# Sixteen Substitutions on a Four-Helix Minibinder

Target, a urea carboxylase-related aminomethyltransferase from Bacteria: MVQTVSTPMTTIDPSLILLDEKLPGGAYWHSVIQRGNTLRITDLEGSQGVSIVCYNADNAIERLNVADTSKIQFNAFLQKGKLLYSDMGRVLFSITEDTSGYHDLICGCSNAASNTAKYGEGDFNNSRNNFLKALGKRGLTRKDLMPNVNLFSRVAIAPNGDLKYVEGVEQPGSFVDLRAEMNVLVIVSNCPHVLYPSNEYKPKSIQLTVWKSPAPSEDDLCRTSCPEAIRAFQNTDALFAQV
Starting binder: GDDDDDEDEFEIVAEFLKKLIRKAGKDPEKMKKVIIEFYKDHFNLDEDDEELEELEEMVERYFEDFDENSENYPVMIFAFMQQLFWYFEDEFDS

Modelled complex:
């Protein structure tokens, strides 16, 4: 029986599941993940990437900052133990499990122009439009759109600055667990990565599972991994210290 | 509408990164100057524009603790330049 959150193949207790939804290729999803709950995103069939953005649900002026997320952690490759930082130096999500090891912070999202260049003329859902639709449903606007994380995607930068998609990350059944460290509005877009190495538009289904996850232990990797993480959690915990 | 005015932000910022590496190498002081010039030029910012002061402040703040000796520094710079592009594109997209 698995007793710790550090075990790589954590099985979710079905009695703790709050939501379990399949998201088709090209579709989008948005929800508020309450502080302390976890969102698992599973790449069921080895799709072509998954894009996410997130906001403090209680004050959407505070939002994901991919530049700070990479700079503060001295690493642009998200993995288990890393954090998604807000633009206010607080923690939106902890990555508590990750079977991929690679998530792209830099390439942004697809849009109508990039889809047309890659797939030709057609009605191909793109992540920019998906984000705008979700933002509109949340009372937010185009001015609230921000750079995103691309899950299950690896991008390399050559010394001359050339960008290259590195294949092999999109394995069927790969998943990432995002523990909410505040009430987080998350928007998920299941559209191909802008650099995905195929001219065929074939995003596949993913699974979205939200569950009541256990409180972190005193030695929680995400909370204690480095001085920067400790400070970010002090700032985040202070937001919720008042009764 | 807004879809008709979409730029390929990825390609624009990717080209900026290649030019930045060529012009500044690993020199953080040169990097700051070159980044400011790219975005000043791209968004047609005047010397008196409030947005130019904001751009300069954002760039200075980003580089305060920047480690140019990190083996991943191009990825970190790209992420910053992408965030910067989206910030100013949103302010000037009309």
């Amino acid at each position: 029986m698995v007793q710790t959150v550090s075990t790589p193949m954590t099985t979710i207790d079905p009695s703790l599941i709050l939501l379990d939804e399949k998201l088709p290729g090209g579709a989008y999803w948005h929800s508020v993940i309450q502080r302390g709950n976890t969102l698992r995103i599973t790449d069921l069939e080895g799709s072509q990437g998954v894009s996410i953005v997130c906001y403090n649900a209680d004050n959407a002026i505070e939002r994901l900052n991919v530049a700070d997320t990479s700079k503060i952690q001295f690493n642009a490759f998200l993995q288990k133990g890393k954090l998604l930082y807000s633009d206010m130096g607080r923690v939106l999500f902890s990555i508590t499990e990750d079977t991929s090891g690679y998530h792209d912070l830099i390439c942004g999202c697809s849009n109508a122009a990039s889809n047309t260049a890659k797939y030709g003329e057609g009605d191909f859902n793109n992540s920019r439009n998906n984000f705008l639709k979700a933002l509109g449903k949340r009372g937010l606007t185009r001015k609230d759109l921000m750079p995103n994380v691309n899950l299950f995607s690896r991008v390399a930068i050559a010394p001359n600055g050339d960008l290259k998609y590195v294949e092999g990350v999109e394995q069927p059944g790969s998943f990432v667990d995002l523990r909410a460290e505040m009430n987080v509005l998350v928007i998920v877009s299941n559209c191909p990565h802008v650099l995905y190495p195929s001219n065929e538009y074939k995003p596949k289904s993913i699974q979205l599972t939200v569950w009541k996850s256990p409180a972190p232990s005193e030695d929680d990797l995400c909370r204690t991994s480095c001085p920067e993480a400790i400070r970010a959690f002090q700032n985040t915990d202070a937001l919720f210290a008042q009764v | 509408g807004d879809d008709d005015d979409d730029e390929d932000e990825f390609e624009i910022v990717a080209e900026f990164l290649k030019k930045l590496i060529r012009k500044a190498g690993k020199d953080p002081e040169k990097m700051k100057k070159v980044i400011i010039e790219f975005y000043k030029d791209h968004f047609n910012l005047d010397e008196d524009d409030e947005e130019l002061e904001e751009l300069e402040e954002m760039v200075e703040r980003y580089f305060e603790d920047f480690d140019e000796n990190s083996e991943n520094y191009p990825v970190m710079i790209f992420a910053f330049m992408q965030q910067l592009f989206w910030y100013f594109e949103d302010e000037f997209d009309s």

Every structure and every binding effect in this talk was computed, not measured, and any of them could turn out to be mistaken.

## The end of helix 4, and helices 1 and 3

The first mutant carried D93N, near the end of the binder's helix 4. The running best at this point was simply the starting design, and in it Asp93 formed a salt bridge with the target's Arg142. The substitution was predicted to leave binding about where it was, so the starting design stayed in place. Asn93 kept no steady contact with the target. Asparagine has no charge to offer an arginine, yet losing this one surface salt bridge seemed to cost little.

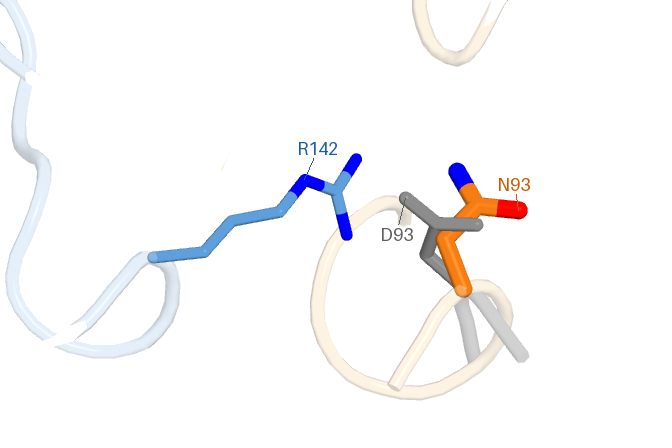
D93N, with the old side chain in gray, the new one in orange and the target's Arg142 in blue. These views use one predicted model apiece and draw its polar contacts as dashes; the text goes by what most predictions agree on, which may be fewer bonds.

Next came L17I, on helix 1 of the binder. Leu17 had been packing against the target's Ile157. This mutant, too, was expected to bind about as well as the running best, which did not change. Ile17 only grazed the target's Gly161. The two side chains are equally greasy and similar in size, which may be why the swap was tolerated.

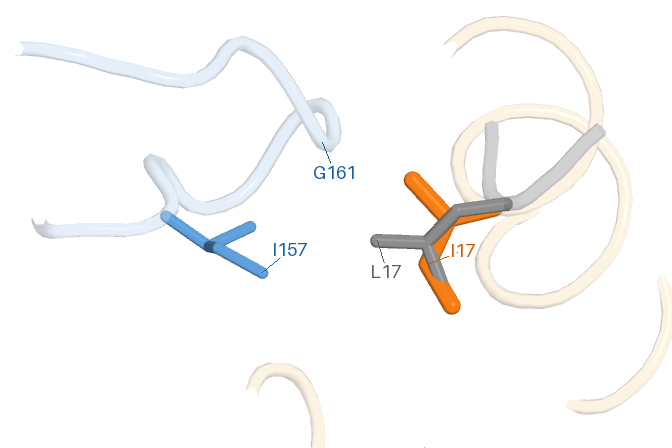
L17I, shown with the target's Ile157 and Gly161.

The third mutant was R61Q, on helix 3. Arg61 met the target through its own backbone, which hydrogen-bonded to the target's Lys71. No real change in binding was predicted, and the starting design was kept once more. Gln61 sat only loosely near Lys71. Since the listed contact had never involved the arginine side chain, that side chain was probably not contributing much.

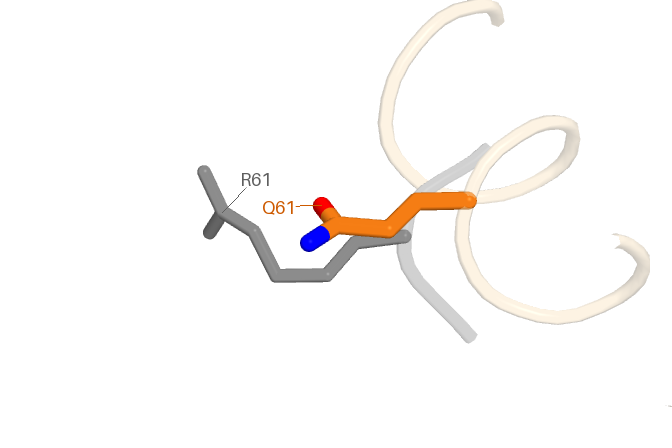
R61Q, where no target residue is close enough to be drawn.

## The middle of helix 4

We then moved to the middle of helix 4 with M76F. Met76 packed against the target's Ser70 and Phe74. This substitution was predicted to stabilize the complex by a large margin, and the M76F mutant became the running best. Phe76 held on to Ser70 and Phe74 and added the target's Asn75, while neighboring Val75 lost its packing on Ile106. The likely reason is that a flat aromatic ring suits this patch, which includes an aromatic residue of the target, better than methionine's flexible chain.

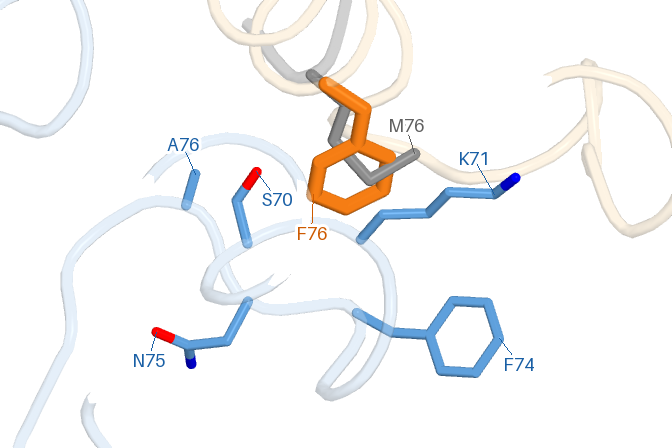
M76F, shown with the target's Ser70, Lys71, Phe74, Asn75 and Ala76.

Two turns further along the same helix, the next mutant carried Q83A. In the running best, Gln83 packed on the target's Asn65 and Pro147, and its side chain hydrogen-bonded to the backbone of Val66. The substitution was expected to hurt badly, and it was dropped. The model no longer placed residue 83 with any confidence, so there were no new contacts to read. Alanine is small and has no polar group on its side chain, so it could replace neither the packing nor the hydrogen bond, which probably explains the loss.

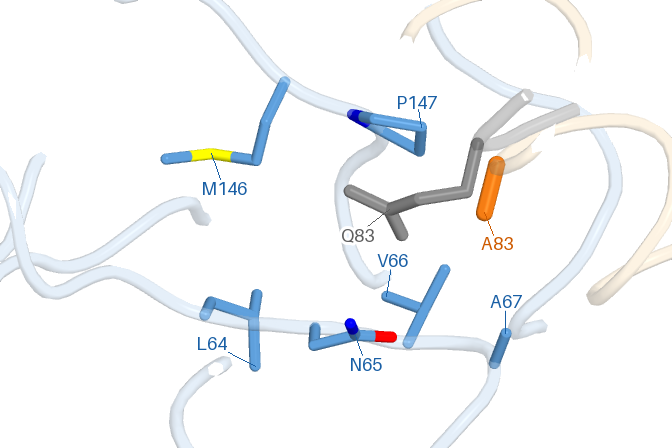
Q83A, shown with the target's Leu64, Asn65, Val66, Ala67, Met146 and Pro147.

The following mutant combined two substitutions, L17W on helix 1 and A79Y on helix 4. Leu17 packed on the target's Ile157, and Ala79 on Val66 and Ala67. Together they were predicted to destabilize the complex severely, and the running best stood. Neither new side chain could be placed reliably. Both are far larger than the residues they replaced, so crowding is a reasonable suspicion, but with the pair made together we cannot say which one did the damage.

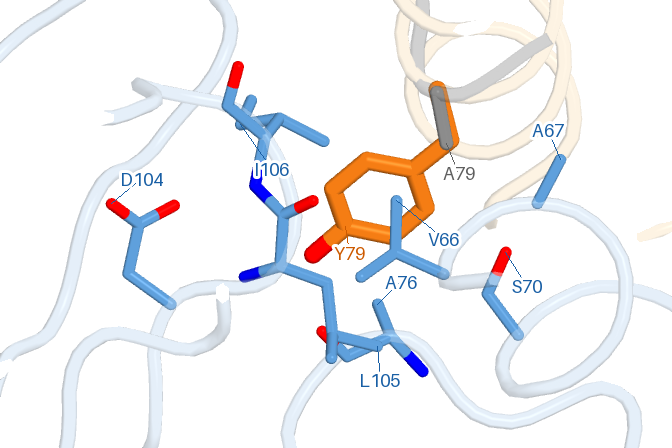
A79Y, laid onto the earlier design's pose, with the target's Val66, Ala67, Ser70, Ala76, Asp104, Leu105 and Ile106.

V75Y came next, right beside Phe76. Val75 packed on the target's Ala76 and Ile157. The substitution was expected to help, by a clear margin, and this mutant became the running best. Tyr75 packed on Ala76, Phe77, Ile106, Ala156 and Ile157, and its side chain hydrogen-bonded to the backbone of Val155 and Ile157. Elsewhere, the binder's Asp5 gained a salt bridge with the target's Arg128, while Ala79 lost its packing on Val66. Tyrosine probably did well because it brings both a broad ring for the greasy surface and a polar group for the exposed backbone.

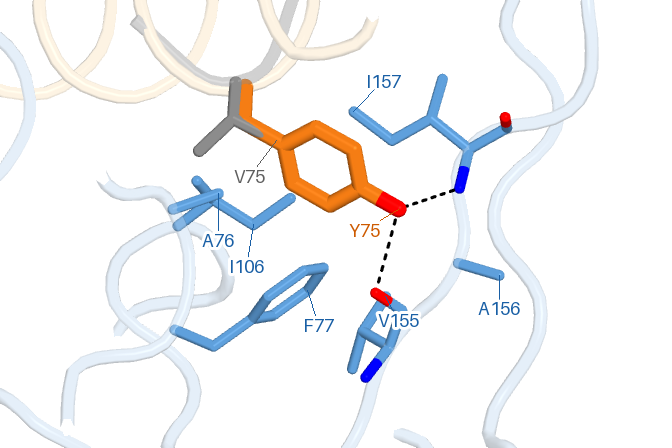
V75Y, shown with the target's Ala76, Phe77, Ile106, Val155, Ala156 and Ile157.

## The acidic N-terminal stretch, helix 1 and helix 3

E9Y took us to the start of helix 1. Glu9 came only loosely near the target's Arg128. The mutant was predicted to be no better and no worse than the running best, which was retained. Tyr9 made no steady contact with the target. Nearby, the salt bridge to Arg128 passed from the binder's Asp5 to its Asp6. With several acidic residues in this stretch, one can perhaps stand in for another.

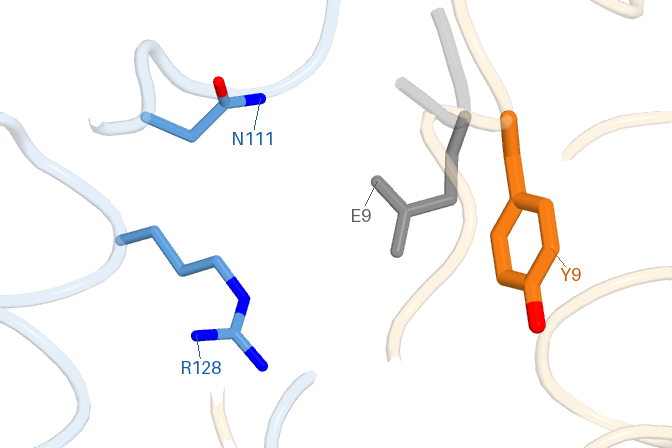
E9Y, shown with the target's Asn111 and Arg128.

Another double mutant followed, with K18T on helix 1 and Y62W on helix 3. Lys18 packed on the target's Gly161 and Asp162 and formed a salt bridge with Asp162. Tyr62 packed on the target's Lys71 and hydrogen-bonded to it through its own backbone. The pair was expected to hurt a great deal, and the running best was unchanged. Thr18 merely brushed Asn160, Gly161 and Asp162, whereas Trp62 kept both contacts with Lys71. Tyr75 also lost its hydrogen bond to the backbone of Ile157, and the salt bridge to Arg128 again moved from Asp5 to Asp6. Threonine is short and uncharged, so the lost partner for Asp162 is the natural suspect, but these substitutions were never tested apart.

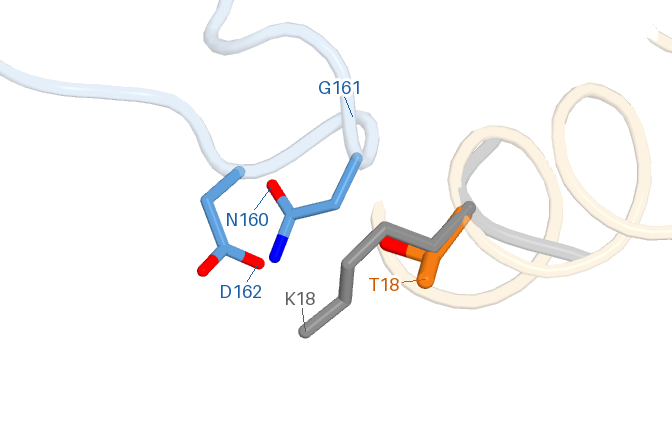
K18T, shown with the target's Asn160, Gly161 and Asp162.

At the very front of the chain, in a loop, we looked at D2M. Asp2 formed a salt bridge with the target's Arg142. Binding was predicted to stay level, and the substitution was not carried forward. Met2 packed on the target's Leu132 instead, and Asp5 lost its salt bridge with Arg128. One greasy contact may have made up for the lost charge pairing.

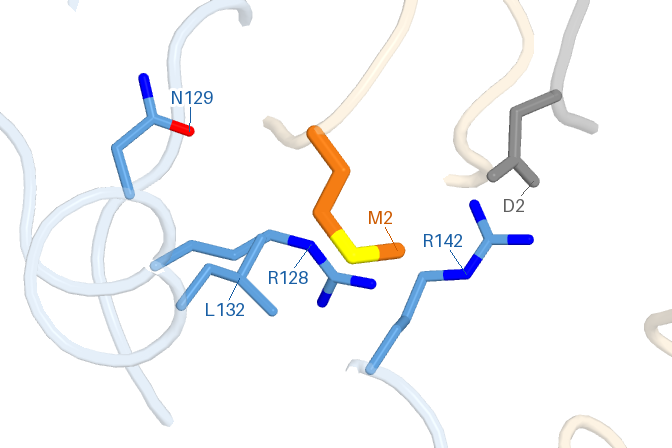
D2M, with the old binder laid onto the new pose, and the target's Arg128, Asn129, Leu132 and Arg142.

The next mutant again paired two substitutions, F10D and I21Q, both on helix 1. Phe10 packed on the target's Cys107, Leu163 and Leu195, while Ile21 only skimmed Pro159, Asn160 and Gly161. The complex was predicted to be strongly destabilized, and the running best survived. Neither new residue was placed with confidence. A charged aspartate is a poor match for the greasy surroundings of Phe10, which makes F10D the likelier culprit, though the pair was not separated.

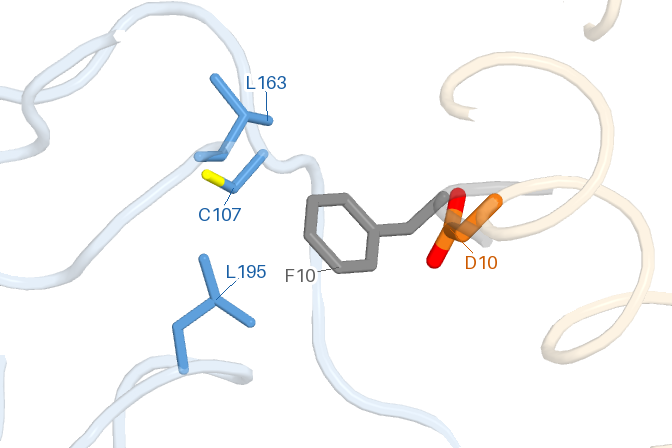
F10D, shown with the target's Cys107, Leu163 and Leu195.

## Helix 4 from end to end

Back on helix 4, one mutant joined N72Q to Q82M. Asn72 packed on the target's Ala76, and the side chain of Gln82 hydrogen-bonded to the backbone of Ile106. Together they were expected to help, by a clear margin, and this mutant became the running best. Gln72 packed on Ala76 and Phe77, and its side chain hydrogen-bonded to the backbone of Ala76. Met82 gave up its hydrogen bond for loose contact with Ile106, Cys107, Gly108 and Pro147. Farther off, Tyr62 gained packing on Ala67 and a side-chain hydrogen bond to its backbone, while Asp5 lost Arg128 and Lys18 lost its packing on Asp162. Glutamine's longer side chain may account for the extra reach at position 72, but the gain belongs to the pair.

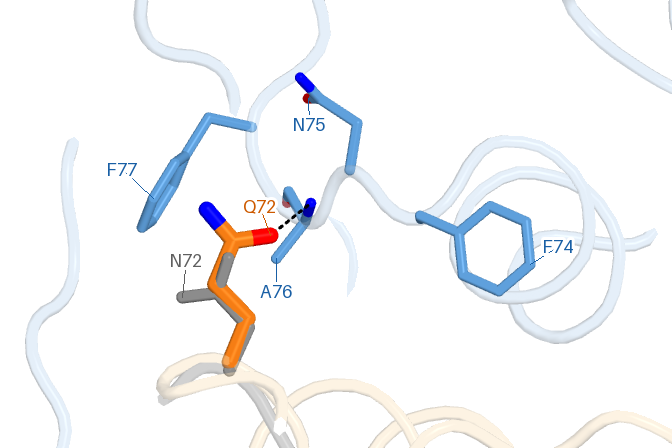
N72Q, shown with the target's Phe74, Asn75, Ala76 and Phe77.

D93N then returned, this time on the new running best. Asp93 was still in its salt bridge with the target's Arg142. Once more the substitution was predicted to make no real difference, and Asp93 stayed. Asn93 only hovered near Arg142. The charge pairing looked as dispensable here as it had in the starting design.

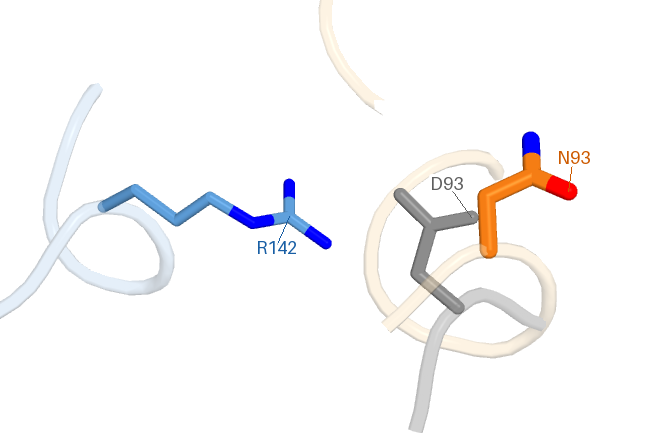
D93N in the later design, shown with the target's Arg142.

## The chain ends and helix 1

D8K reversed a charge in the loop before helix 1. Asp8 had no steady contact with the target. The mutant was expected to perform on a par with the running best, which was kept. Lys8 found no steady contact either, which fits a position that plays no direct part in the interface.

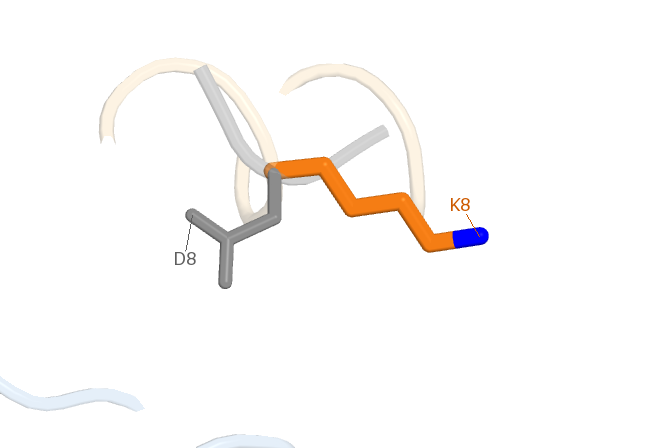
D8K, where no target residue is close enough to be drawn.

S94G changed the binder's final residue. Ser94 lay loosely against the target's Lys143. The prediction was for essentially equal binding, and the serine remained. Gly94 had no steady contact, so little was there to lose.

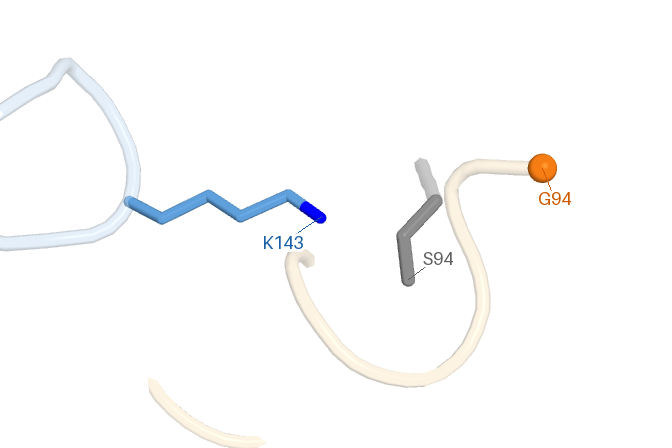
S94G, shown with the target's Lys143.

I12V was made on helix 1. Ile12 had no steady contact with the target. Binding was predicted to hold steady, and the running best did not move. Val12 made no steady contact either, and such a small trim of one greasy side chain into another probably disturbed little.

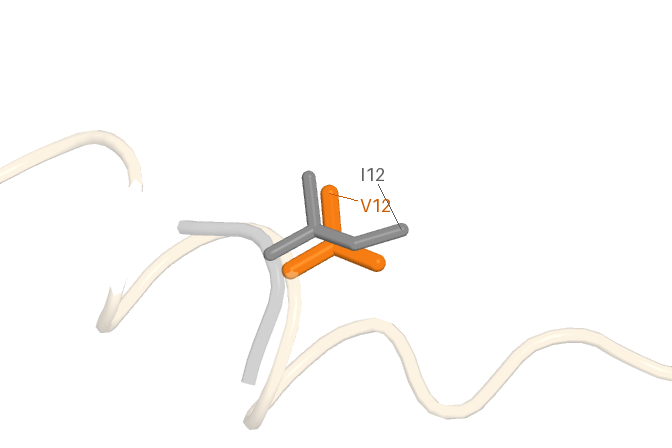
I12V, where no target residue is close enough to be drawn.

## The design that came through

The overall best was the mutant that added N72Q and Q82M to M76F and V75Y. It was predicted to bind far better than the starting design.

Final binder: GDDDDDEDEFEIVAEFLKKLIRKAGKDPEKMKKVIIEFYKDHFNLDEDDEELEELEEMVERYFEDFDENSEQYPYFIFAFMMQLFWYFEDEFDS

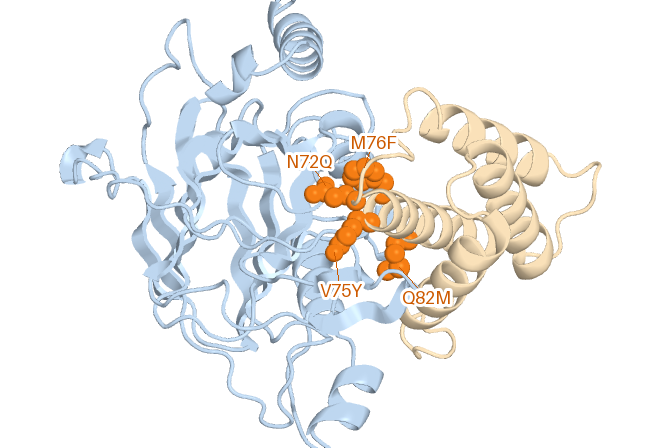
The whole final complex, with the target in pale blue, the binder in pale orange and the side chains that differ from the start as orange spheres.

## What this target wants from a binder

The predictions favor a helix that lays aromatic side chains along the target's 74–77 loop and the neighboring strand. Phenylalanine at 76 and tyrosine at 75 each earned their place alone, the tyrosine with a polar group that also reached the target's backbone. Position 83 calls for a side chain that can both pack and hydrogen-bond; glutamine did so, and alanine was expected to fail. Glutamine at 72 looks promising, though it was only tested alongside methionine at 82.

On helix 1, the predictions favor a greasy residue at 10 and a positive charge at 18, facing the target's Asp162, but both lessons come from double mutants. Position 17 accepted leucine or isoleucine. Tryptophan there, combined with tyrosine at 79, is best avoided.

The acidic residues facing Arg128 and Arg142 seem individually expendable: changes at 2, 9 and 93 made no real difference. Nor did those at 8, 12, 61 and 94, so these are places where other needs could guide the choice of residue.